# Mutating a nanobody against a release factor methyltransferase

The surface this nanobody covers is made mostly of helices and loops, with nonpolar side chains lying among charged ones. It belongs to peptide chain release factor N(5)-glutamine methyltransferase from Actinomycetes.

Target sequence: MRSTTQFPWEPVTDRLRAAGCVFAAEEAALLAEVWEIRGPAQTEALIRRRIAGEPLEQVLGWAAFLGLRVRLGSGVFVPRRRTEYLALRAIARSFETPGAQILDLCTGSGAIALAVREHVPDARLIATDSDALALEWARQNLGTDVPLYLGDLYSALPPSLLGTFDVIVANAPYVPTDSIAGMPAEARDFEPTTALDGGSDGLVIHRRILADAARWLRPGGSLLIEISAAQLGTLREAFAAAGLRPHASHDPAREATVLEGTLPGEGSAR

Starting nanobody: QVQLVESGGGLVQAGGSLRLSCAASGSISDAYLMGWYRQAPGKQRELVAAIILEELILYADSVKGRFTLSRDNAKNTVYLQMNSLKPEDTAVYYCNVLKDNKYWGQGTQVTVSS

All structures and binding outcomes here are computed, and none is measured. Numbering runs sequentially along each chain, not by an antibody scheme. Mutations are always in the binder, whose three variable loops are CDR1, CDR2 and CDR3. Each candidate is made from the best design so far and compared with it.

## Tryptophan in place of Leu98

What does a large aromatic ring do in CDR3?

Result: The model finds binding more likely, and the mutation is kept. The starting design has no reliable placement, whereas Trp98 rests against target Leu66 and His119. The added nonpolar surface may help seat the loop.

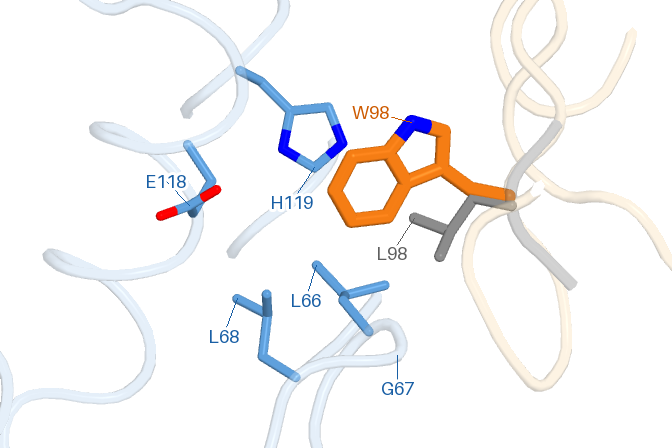
Tryptophan (orange) in place of Leu98 (gray), with target Leu66, Glu118 and His119 in blue. Each close-up shows one of several predicted models, with close polar atoms joined by dashes; the discussion ignores those that don't recur across predictions.

## Threonine in place of Leu33, tryptophan in place of Tyr59, isoleucine in place of Lys102

What happens when all three loops change?

Result: This candidate is far less likely to bind, by the model, and is dropped. Previously, Lys102 formed a salt bridge with target Glu118, Leu33 grazed target His119, and Tyr59 had no lasting contact. Now the binder cannot be placed reliably, and no single mutation can be blamed.

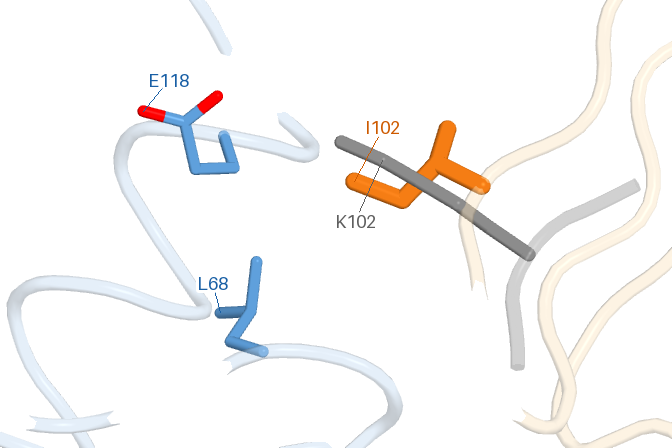
Isoleucine in place of Lys102, with target Leu68 and Glu118.

## Glutamate in place of Tyr32, glutamate in place of Leu56, phenylalanine in place of Leu58

How do two acids and a phenyl ring fare across CDR1 and CDR2?

Result: Binding is predicted to be less likely, so all three are discarded. Tyr32 had touched target Leu66 and Leu88 and hydrogen-bonded to the Leu66 backbone. Leu56 had met target Arg89, and Leu58 target Ala92 and Phe95. No dependable pose remains, perhaps because charges disturb this packing.

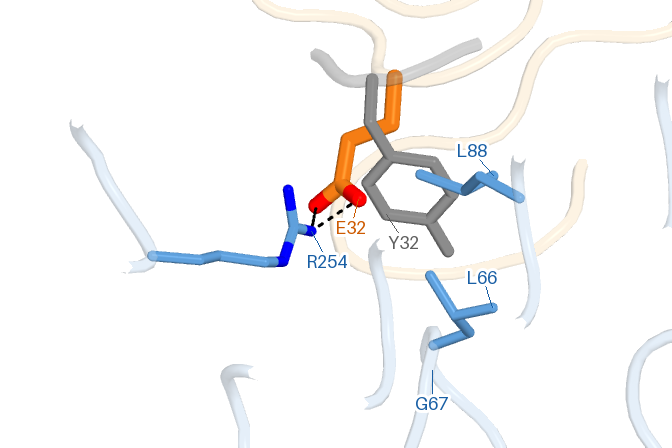
Glutamate in place of Tyr32, with target Leu66, Leu88 and Arg254.

## Tryptophan in place of Leu56, tyrosine in place of Leu58, phenylalanine in place of Trp98

What comes of more bulk in CDR2 and less in CDR3?

Result: The model makes binding far less likely, and none is kept. The old side chains lay against target Arg89, Ala92, Phe95, Leu66 and His119. The candidate has no trustworthy placement, possibly because several fitted surfaces change shape together.

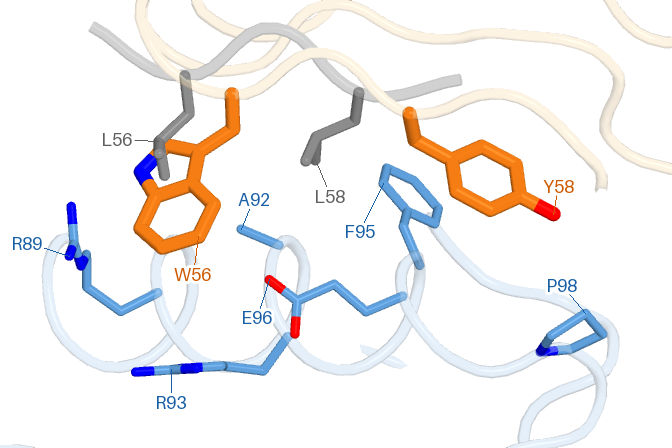
Tryptophan in place of Leu56 and tyrosine in place of Leu58, with target Arg89, Ala92 and Phe95.

## Tryptophan in place of Leu58

What if only this CDR2 side chain grows?

Result: Binding is about equally likely in the model, so Leu58 stays. Tryptophan keeps the contact with target Phe95 and hydrogen-bonds to its backbone, but leaves Ala92. Binder Leu33 also reaches Phe95, while binder Glu55 loses its hydrogen bond to target Tyr85. Gains and losses may cancel.

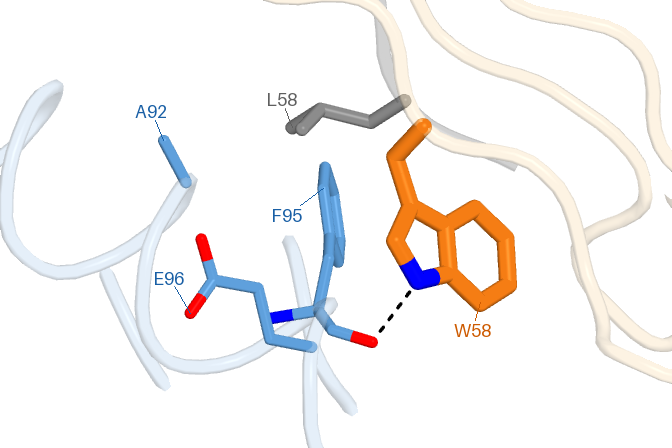
Tryptophan in place of Leu58, with target Ala92, Phe95 and Glu96.

## Asparagine in place of Tyr32, proline in place of Ile52, serine in place of Asp100

How does a smaller residue in each loop fare?

Result: Predicted binding becomes far less likely, and the set is rejected. The binder loses its defined pose, in which Tyr32 met target Leu66 and Leu88, and Ile52 met target Leu88 and Ala92. Lost packing or a backbone constrained by proline could be responsible.

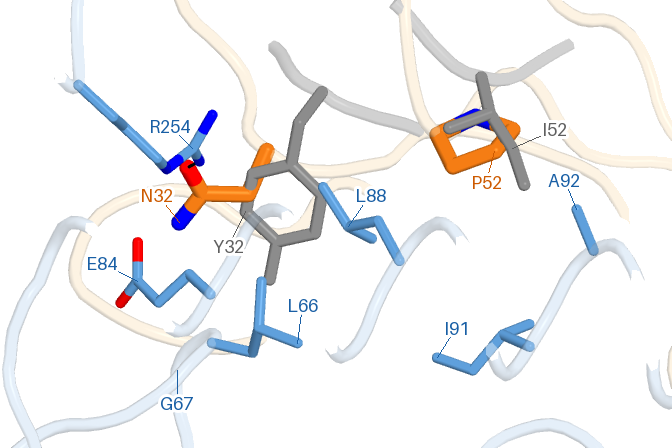
Asparagine in place of Tyr32 and proline in place of Ile52, with target Leu66, Leu88 and Ala92.

## Serine in place of Asp100

What does this CDR3 mutation do alone?

Result: The modelled likelihood of binding is essentially unchanged, and Asp100 stays. Either residue only brushes target Gly67, though binder Glu55 loses its hydrogen bond to target Tyr85. This suggests that the previous setback involved position 32, position 52 or both.

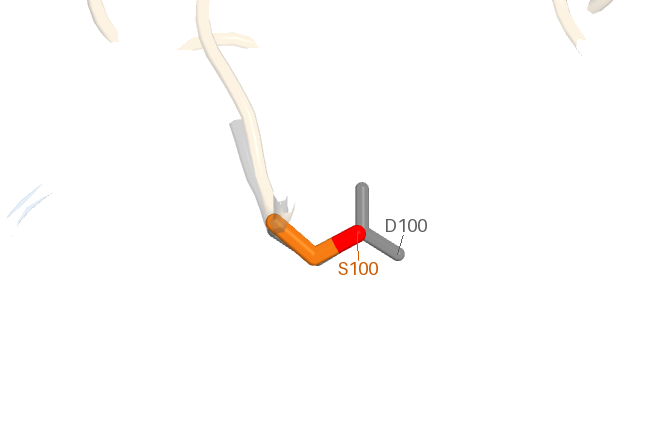
Serine in place of Asp100, with no target residue near enough to draw.

## Lysine in place of Glu55

What follows a charge reversal in CDR2?

Result: By the model, the nanobody is less likely to bind, so Glu55 remains. Glutamate made a hydrogen bond to target Tyr85 and a salt bridge with target Arg89. Lysine finds no stable partner, plausibly because arginine repels it, although binder Leu33 gains contact with target His119.

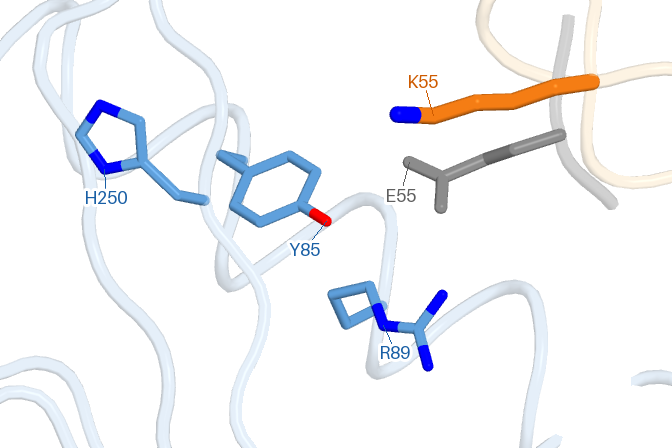
Lysine in place of Glu55, with target Tyr85 and Arg89.

## Asparagine in place of Lys102

How does a short, neutral amide do in CDR3?

Result: Binding becomes more likely in the model, making this the best design so far. Lysine's salt bridge with target Glu118 disappears, as does the one between binder Glu55 and target Arg89, and asparagine makes no persistent contact. The contacts do not explain the gain.

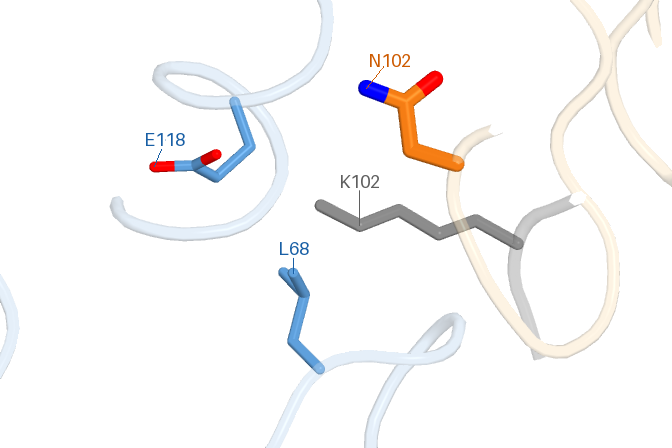
Asparagine in place of Lys102, with target Leu68 and Glu118.

## Aspartate in place of Tyr32

What if a small acid replaces this CDR1 ring?

Result: The model judges binding less likely, and Tyr32 stays. Tyrosine touched target Leu66, Leu88 and His119, hydrogen-bonding to His119 and the Leu66 backbone. Aspartate retains Leu88 and pairs with target Arg254, but sits near target Glu84, another acid. Repulsion and lost packing may outweigh new hydrogen bonds from binder Tyr37 and Trp98 to His119.

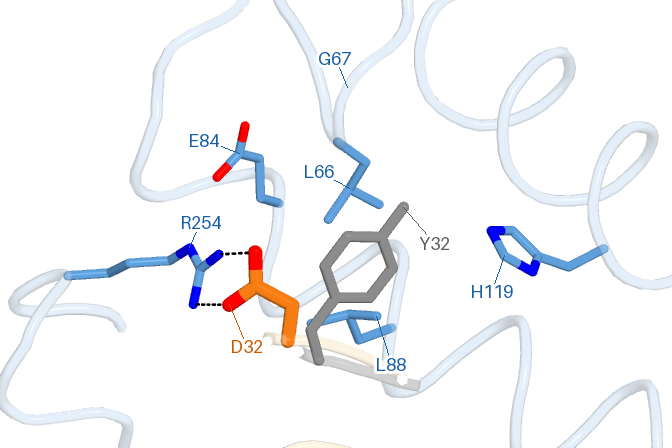
Aspartate in place of Tyr32, with target Glu84, Leu88 and Arg254.

## Glycine in place of Asp30, lysine in place of Leu58, leucine in place of Trp98

What happens when the original leucine returns alongside CDR1 and CDR2 mutations?

Result: The trio is more likely to bind, by the model, and is carried forward. Position 30 still has no stable contact. Lys58 keeps target Phe95 but not Ala92, and Leu98 meets target Leu66, whereas tryptophan met Glu118 and His119.

The binder also shifts. Its Tyr32 leaves target Leu66 for Arg254, its Tyr37 reaches target His119, and its Ile52 leaves target Leu88. No one mutation can take the credit.

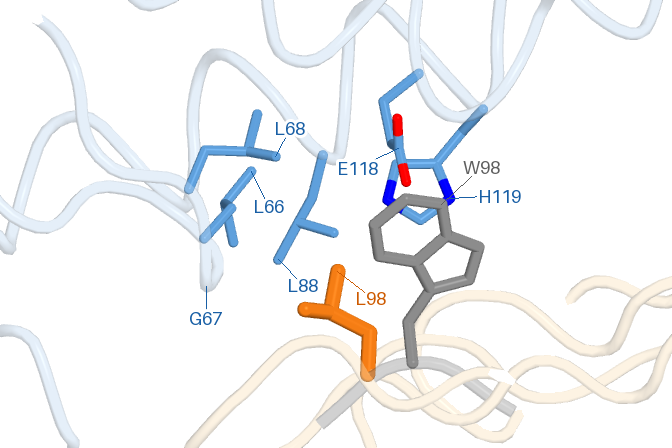
Leucine in place of Trp98, with target Leu66, Glu118 and His119.

## Aspartate in place of Tyr32, in the shifted pose

How does the same acid fare now?

Result: This time the model finds binding more likely, and Asp32 is kept. It preserves contact with target Leu88 and replaces tyrosine's hydrogen bond to target Arg254 with a salt bridge, while binder Leu53 loses contact with target Arg89. Tyrosine had already left Leu66, so removing the ring probably costs less, and no close approach to target Glu84 appears.

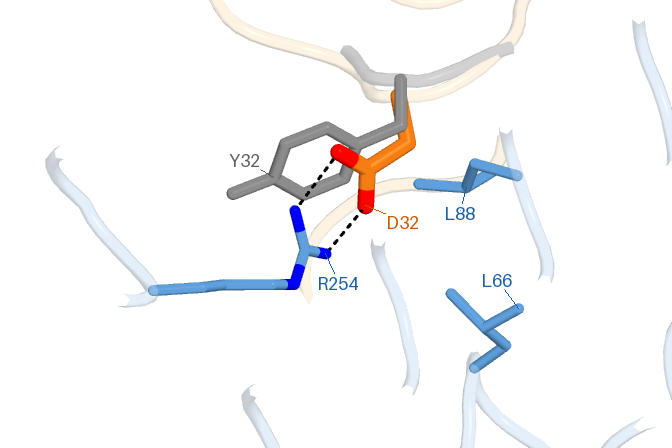
Aspartate in place of Tyr32, with target Leu66, Leu88 and Arg254.

## Glutamine in place of Asn102

What does one extra carbon do to this CDR3 amide?

Result: Binding is computed to be less likely, so Asn102 stays. By now asparagine lies against target Gly67 and hydrogen-bonds to target Glu118. Glutamine bonds to Glu118 and target His119 but gives up Gly67. Binder Tyr37 gains a bond to His119, yet binder Asn96 and Leu98 lose their His119 contacts, and binder Trp104 its bond to Glu118. The longer side chain may unsettle its neighbours.

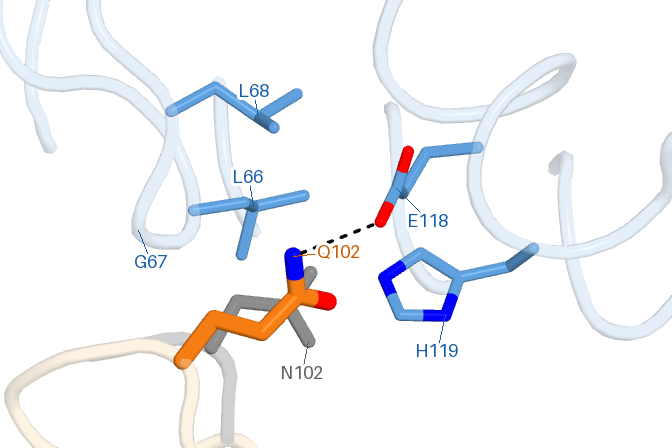
Glutamine in place of Asn102, with target Gly67, Glu118 and His119.

## Glycine in place of Asp100

What does removing this CDR3 side chain do?

Result: The model sees binding as about equally likely, and Asp100 is retained. Aspartate had no consistent contact, glycine only skims target Gly67, and binder Leu98 loses contact with target His119. Position 100 seems peripheral.

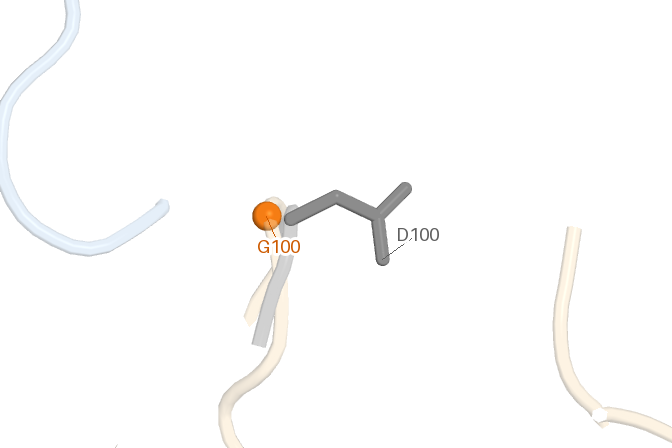
Glycine in place of Asp100, with no target residue near enough to draw.

## What this target wants from a binder

The best design overall has glycine in place of Asp30, aspartate in place of Tyr32, lysine in place of Leu58 and asparagine in place of Lys102. By the model, it is far more likely to bind than the start, and its interface is confidently predicted.

Final nanobody: QVQLVESGGGLVQAGGSLRLSCAASGSISGADLMGWYRQAPGKQRELVAAIILEELIKYADSVKGRFTLSRDNAKNTVYLQMNSLKPEDTAVYYCNVLKDNNYWGQGTQVTVSS

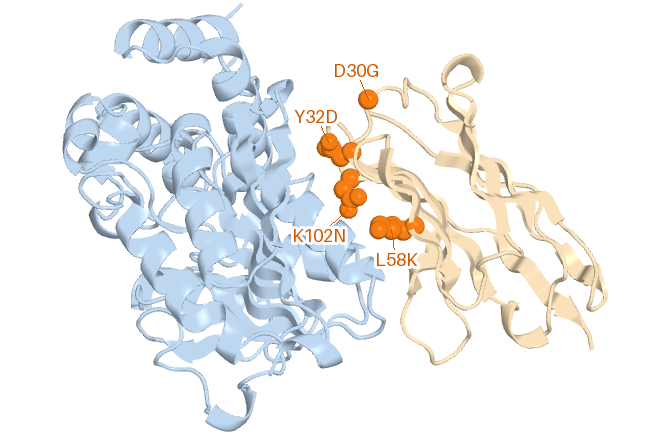
The final complex, with the target pale blue, the binder pale orange and side chains that differ from the start as orange spheres.

The predictions favor a nonpolar core. Binder Leu47, Ile52 and Leu53 together cover target Tyr85, Leu88, Ala92 and Phe95. Binder Leu33 and Leu98 meet target His119, with Leu98 also reaching Leu66.

Around this core, they favor matched charges and hydrogen bonds. An acid at binder position 32 pairs with target Arg254, provided the pose suits it, and lysine at 58 lies against target Phe95 while pairing with Glu96. The binder's short amides, Asn96 and Asn102, bond to target His119 and Glu118 respectively. The framework contributes too: Tyr37 and Gln44 bond to the target backbone at His119 and Pro121, and Trp104 bonds to Glu118.

The predictions disfavor lysine at 55, lengthening Asn102 to glutamine, and an acid at 32 in a pose that puts it beside target Glu84. They also disfavor the combinations tried that replace Leu33, Ile52 or Leu56, though the individual effects there remain unknown.